# Side-chain swaps in a minibinder against a Tenacibaculum protein

The target is the secretion system C-terminal sorting domain-containing protein from Tenacibaculum.

Target sequence: MVLSAFGVVIIENCACDATLSVGGGVLTKQKSPKLYQNIPNPFSSTSTIKYFLPHDINSAYMIFTNTVGKIISKINLEDRGEVELNINSDKLPVGVYHNTLIINNKKVDSKRMIIK

Starting binder sequence: SLPNMSEREIQVLLFVEAAREILEAGGDPVAEIRARILANHPMESEENRLLYEEAMAKIRRMVQ

All structures and effects on binding described here are computed rather than measured, and are best read as a model's plausible estimates.

## Trial 1: I10V

Swapping I10 for valine in the binder's first helix makes the design rank worse. Valine keeps the branching of isoleucine but is a carbon smaller. Neither version is placed reliably on the target, so contacts cannot explain the difference. The starting design remains the template, the best design so far and the basis for the next swap.

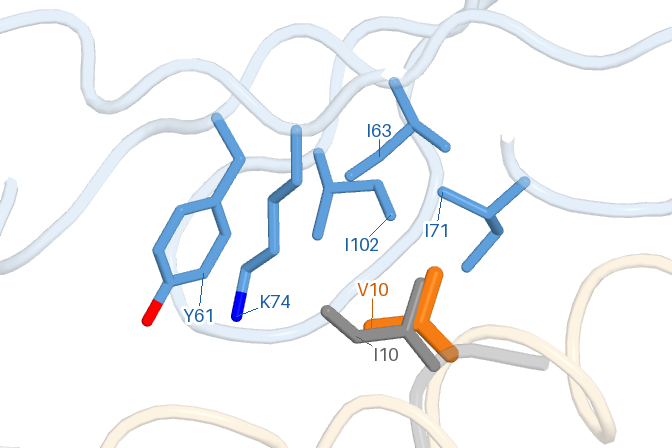
Binder swap I10V near target Y61, I63, I71 and K74, with the old side chain gray, the new one orange and target residues blue. Each close-up shows one of several predicted models, with close polar atoms joined by dashes; the discussion ignores those that don't recur across predictions.

## Trial 2: M5R

The predicted effect of M5R, in the binder's N-terminal loop, is negative. A hydrophobic side chain gives way to a positively charged one, but without a dependable pose for either design the cause is unclear. The template keeps methionine.

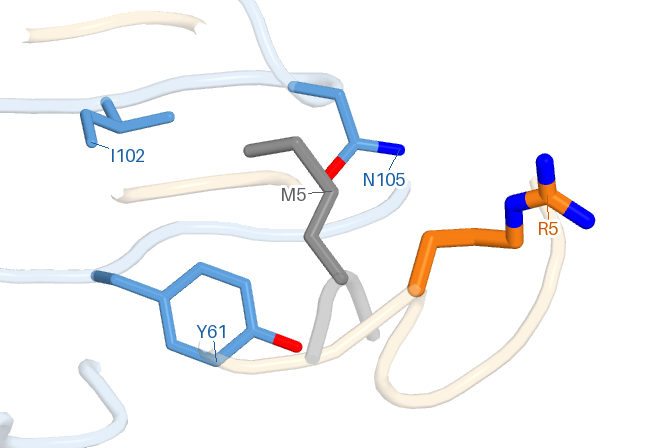
Binder swap M5R with target Y61, I102 and N105.

## Trial 3: F15M

With F15M in its first helix, the binder is less likely to bind, by the model. A flexible chain replaces an aromatic ring, and the complex stays too uncertain to show why this matters. Phenylalanine is retained.

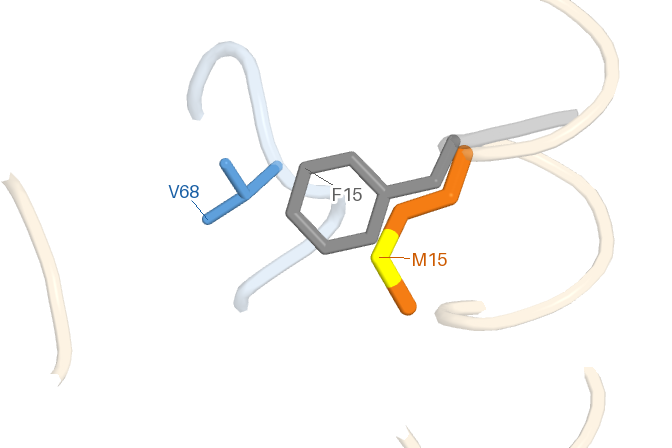
F15M beside target V68, with the old binder laid onto the new pose.

## Trial 4: E17D

Predicted affinity rises with E17D, in the binder's first helix. The model now settles on a pose, in which D17 lies against target K107 and forms a salt bridge with it. Aspartate carries glutamate's charge on a shorter chain, so the benefit may come from the placement of the carboxylate or its reduced freedom. This design becomes the template.

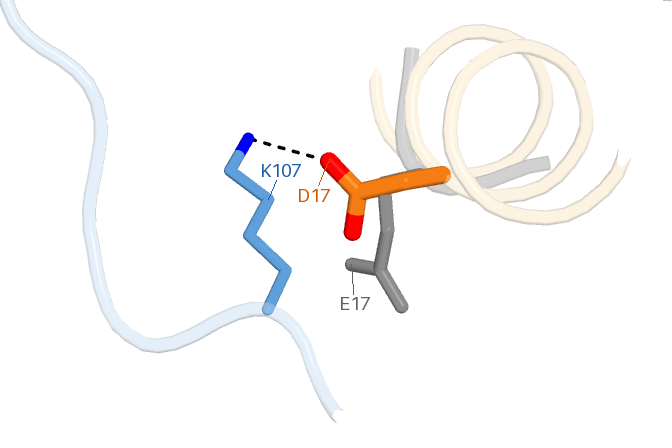
Binder swap E17D with target K107.

## Trial 5: S1T

S1T, at the binder's N-terminus, leaves the ranking about level. Serine has no persistent partner, and threonine, with its extra methyl group, only grazes target N58. So light a contact probably adds little, and the swap is not kept.

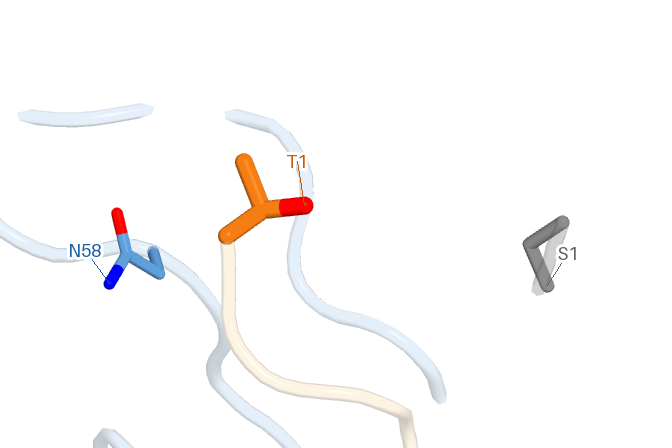
S1T beside target N58, with the old binder superposed on the new pose.

## Trial 6: M5I

The binder loop swap M5I ranks worse than the template. M5 rests against target N105 and makes a backbone hydrogen bond to target Y61, whereas the isoleucine variant has no reliable placement. Branching close to the backbone may disturb this loop. Since arginine also ranks worse, methionine's combination of flexibility and nonpolar character may be what suits the site, and it stays.

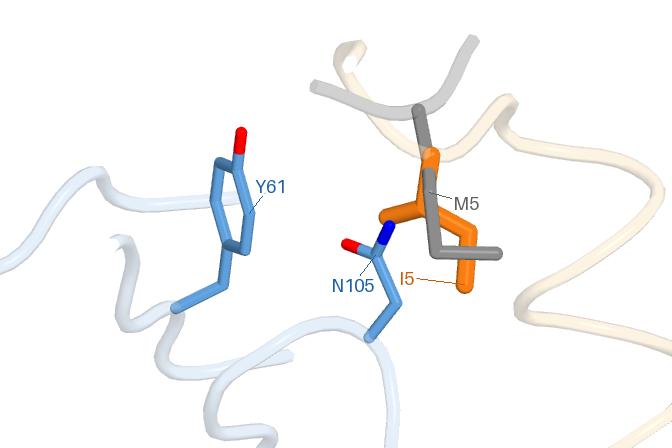
Binder swap M5I with target Y61 and N105.

## Trial 7: S1H

Predicted affinity is essentially unchanged by S1H at the binder's tip. The imidazole ring is much larger than the unengaged serine, yet it merely brushes target N58. The template stands.

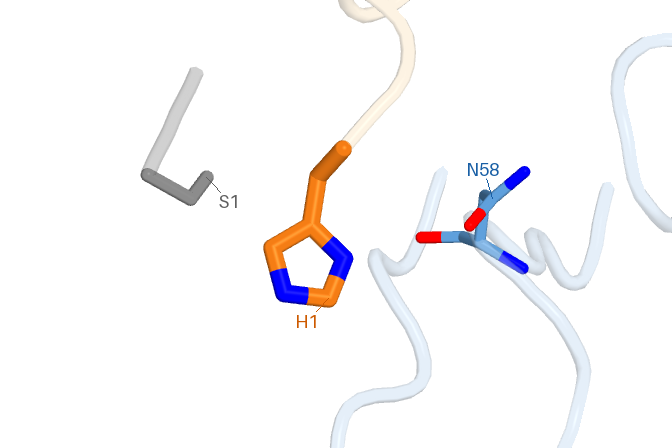
S1H and target N58, with the old binder overlaid on the new pose.

## Trial 8: I10M

I10M, in the binder's first helix, has a negative predicted effect. In the template, I10 nestles against target I63, I71 and K74, a largely hydrophobic patch if the lysine's carbon chain is included. With methionine the pose becomes uncertain. Both residues are nonpolar, which suggests that isoleucine's stiffer, branched shape matters. The swap is dropped.

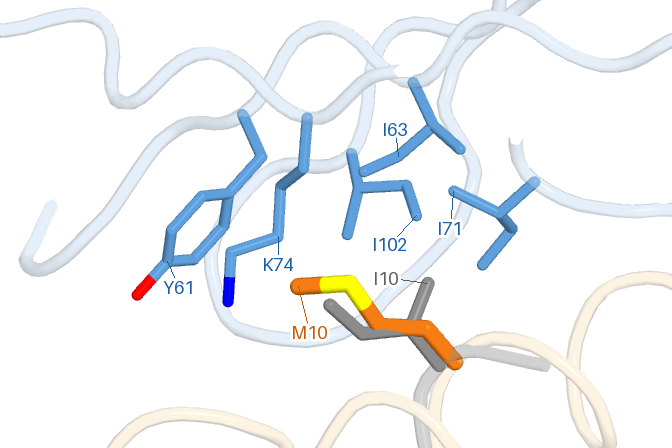
Binder swap I10M among target Y61, I63, I71, K74 and I102.

## Trial 9: I10T

Predicted affinity falls when binder I10 becomes threonine. The fit against target I63, I71 and K74 gives way to an unresolved complex. Threonine is branched, but it is smaller and brings a hydroxyl to a greasy surface. Together with valine and methionine, it suggests that the site needs isoleucine's nonpolar bulk as well as its shape, and I10 remains.

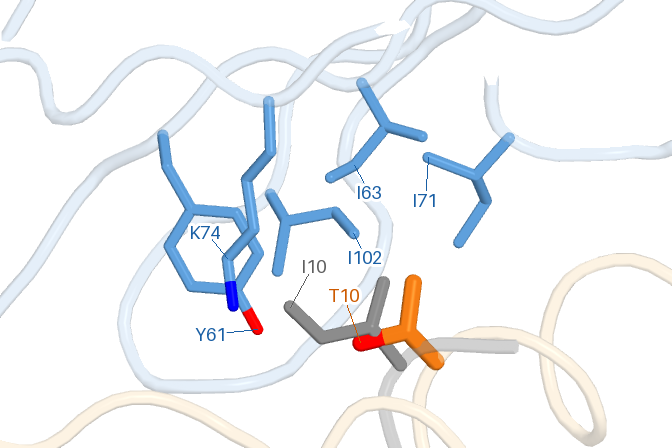
Binder swap I10T among target Y61, I63, I71, K74 and I102.

## Trial 10: N4D

The predicted effect of N4D, in the binder's N-terminal loop, is roughly neutral. Asparagine only skims target S59 and Y61, while aspartate forms a salt bridge with target K74, and binder Q11 gains contact with target K70. The cost of stripping water from the charges may offset their attraction. The template keeps N4.

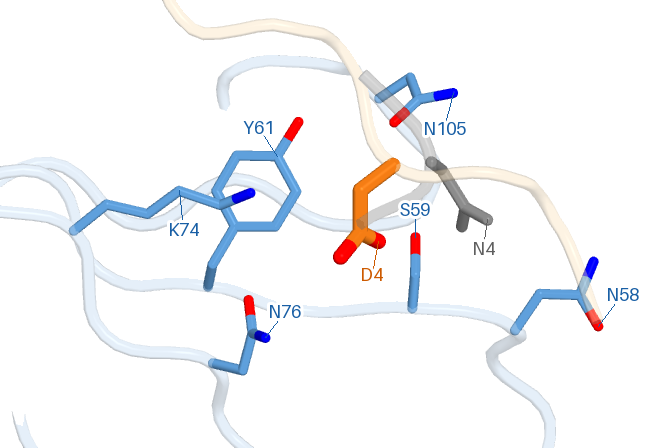
Binder swap N4D with target residues including S59, Y61 and K74.

## Trial 11: S1N

A binder carrying S1N ranks about the same as the template. Serine makes no lasting contact, and asparagine's amide side chain scarcely reaches target N58. As with threonine and histidine, the terminus seems too peripheral to matter, and serine stays.

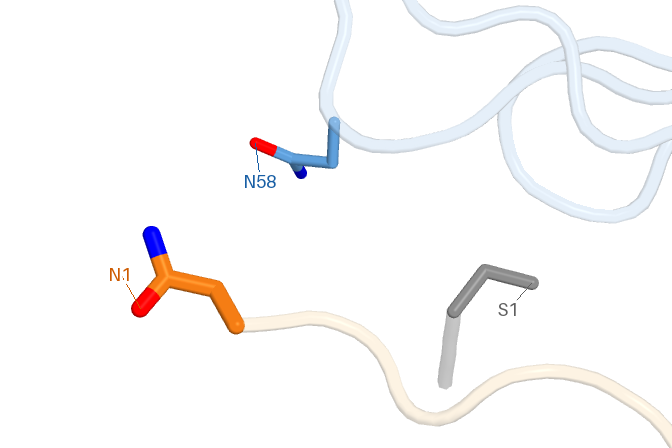
S1N near target N58, with the old binder aligned to the new pose.

## Trial 12: L14F

L14F, in the binder's first helix, makes binding less likely, by the model. Leucine sits against target I71 and T100, and phenylalanine leaves the binder without a trustworthy pose. The rigid ring may be too bulky for the space between helix and target, so leucine is retained.

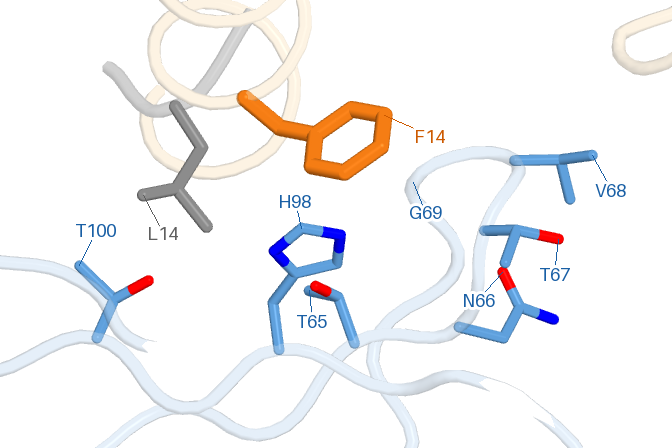
Binder swap L14F with target residues including T65, V68, H98 and T100.

## Trial 13: Q11R

The design ranks worse with Q11R in the binder's first helix. Q11 hydrogen-bonds to the backbone of target G69 and I71 and also leans on I71. With arginine, the model cannot place the binder reliably. Backbone partners have little freedom to adjust, so a longer, charged side chain probably cannot reproduce the amide's geometry. Glutamine stays.

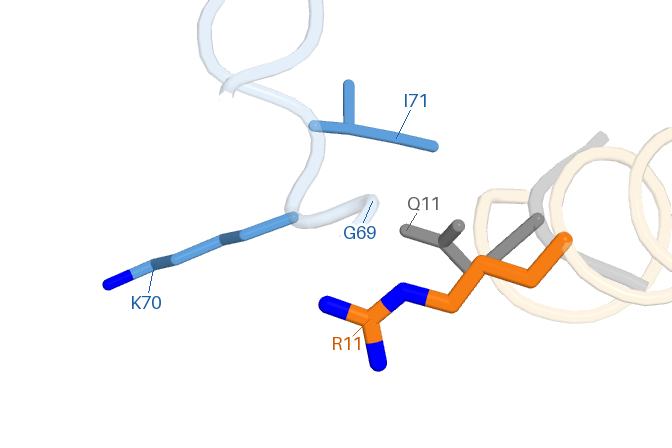
Binder swap Q11R with target G69, K70 and I71.

## Trial 14: N40S

Predicted affinity rises sharply with N40S, in the binder's second helix. Asparagine contacts target V68 and K70 and makes a backbone hydrogen bond to K70. Serine keeps both interactions with K70 but not the V68 contact, and binder P3 gains a backbone hydrogen bond to target N105. The smaller residue may let the binder seat more comfortably, though the contacts hardly explain so large a gain. N40S joins E17D in the template.

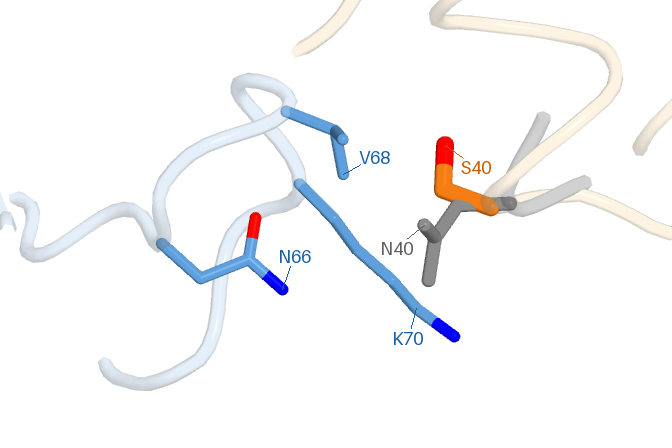
Binder swap N40S with target N66, V68 and K70.

## Trial 15: D17G

D17G, in the binder's first helix, has a strongly negative predicted effect. The salt bridge and packing between aspartate and target K107 disappear, and glycine finds no stable partner. This points to the charge pair as an anchor, although glycine may also weaken the helix. The template keeps D17.

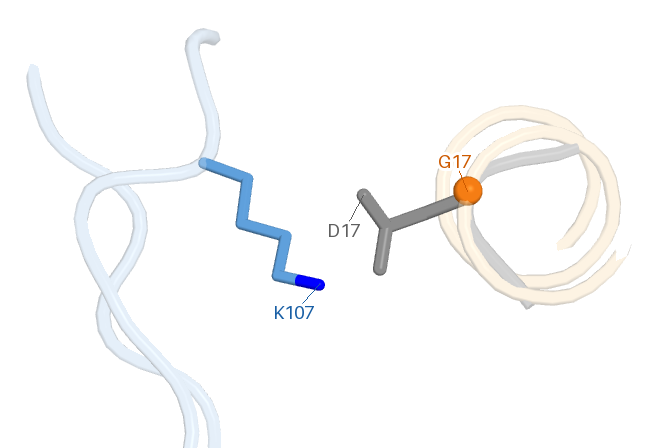
Binder swap D17G with target K107.

## Trial 16: H41W

H41W, in the loop after the binder's second helix, ranks better. Histidine contacts only target K70, while the broader indole covers G69 as well. Glycine leaves its backbone exposed, which plausibly suits a flat ring.

Elsewhere, binder L2, M5 and L13 gain packing against target N58, Y61 and I102, respectively. Binder P3 loses its hydrogen bond to target N105, and binder N4 and L14 lose their respective contacts with target Y61 and T100. The benefit may therefore partly reflect a wider resettling. W41 enters the template.

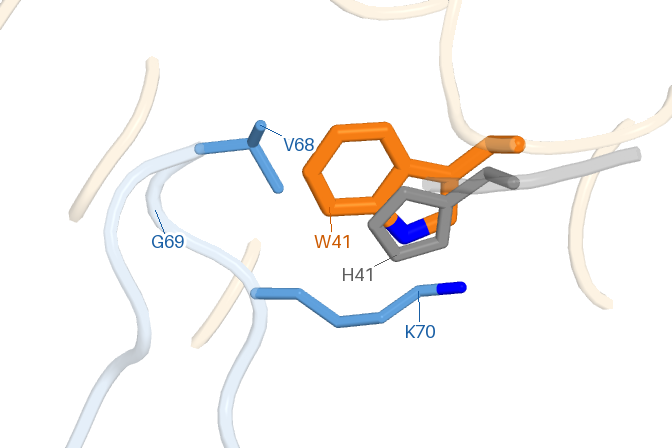
Binder swap H41W with target V68, G69 and K70.

## Trial 17: L13N

Predicted affinity falls steeply with L13N, in the binder's first helix. Leucine lies against target I102 and N105, whereas the similarly sized but polar asparagine holds no contact. One turn away, binder D17 loses its packing and salt bridge with target K107, and binder M5 no longer packs against target Y61. New contacts from binder P3 to target N105, and from binder N4 to target Y61 and N76, do not compensate. Leucine appears to hold this part of the helix in place, and it is kept.

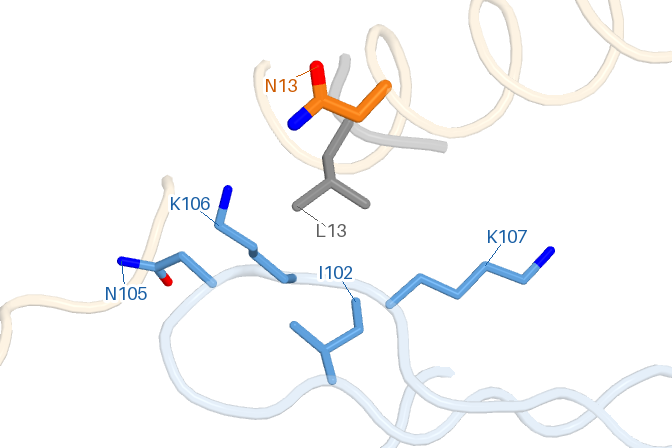
Binder swap L13N with target I102, N105, K106 and K107.

## Trial 18: R36H

By the model, the binder is less likely to bind with R36H in its second helix. Arginine has no consistent target partner, while histidine touches target V68 and hydrogen-bonds to its backbone. Binder W41 also gains a bond to that backbone. However, binder L2, L13 and W41 lose their packing against target N58, I102 and G69, respectively. These losses may outweigh the new bonds, and the swap is discarded.

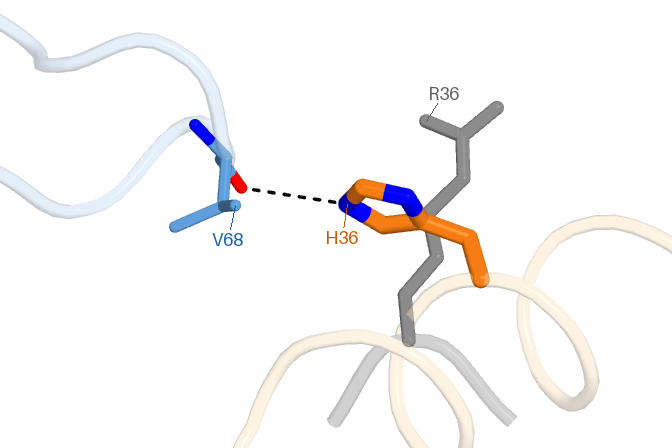
Binder swap R36H with target V68.

## E17D, N40S and H41W together

The best design carries E17D, N40S and H41W. It ranks far better than the start, and its interface is predicted with confidence.

Final binder sequence: SLPNMSEREIQVLLFVDAAREILEAGGDPVAEIRARILASWPMESEENRLLYEEAMAKIRRMVQ

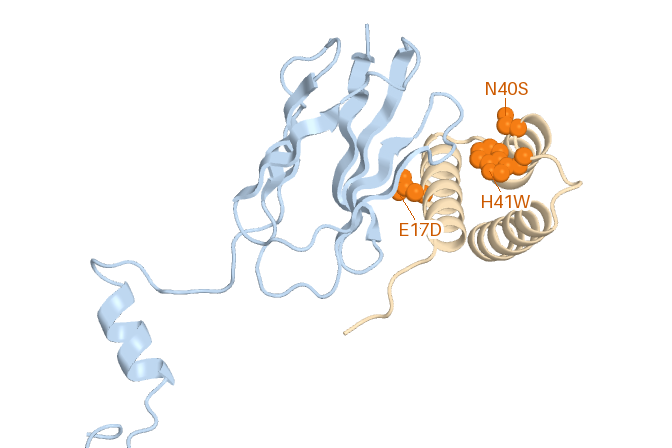
The final complex, with the target pale blue, the binder pale orange and the side chains from E17D, N40S and H41W as orange spheres.

The predictions favor a binder whose first helix lays aliphatic side chains on the target: I10 against target Y61, I63, I71 and K74, L13 against target I102 and N105, and L14 against target I71. Polar residues border this core. Binder Q11 bonds to the backbone of target G69 and I71, and the short acidic D17 pairs with target K107, as does the untested binder E21.

Around that helix, the model prefers a flexible methionine at binder position 5, beside target Y61 and N105. Along the target loop from V68 to K70, it favors a small serine at binder position 40 and a broad tryptophan at 41.

The predictions disfavor shrinking or reshaping binder I10, a polar residue at 13, a bulky ring at 14, arginine at 5 or 11, isoleucine at 5 and glycine at 17. Methionine at 15 also ranks worse, though only in an uncertain pose. Added polar contacts are not enough on their own: the swaps at binder positions 1 and 4 change little, and histidine at 36 lowers predicted affinity while trading packing for hydrogen bonds.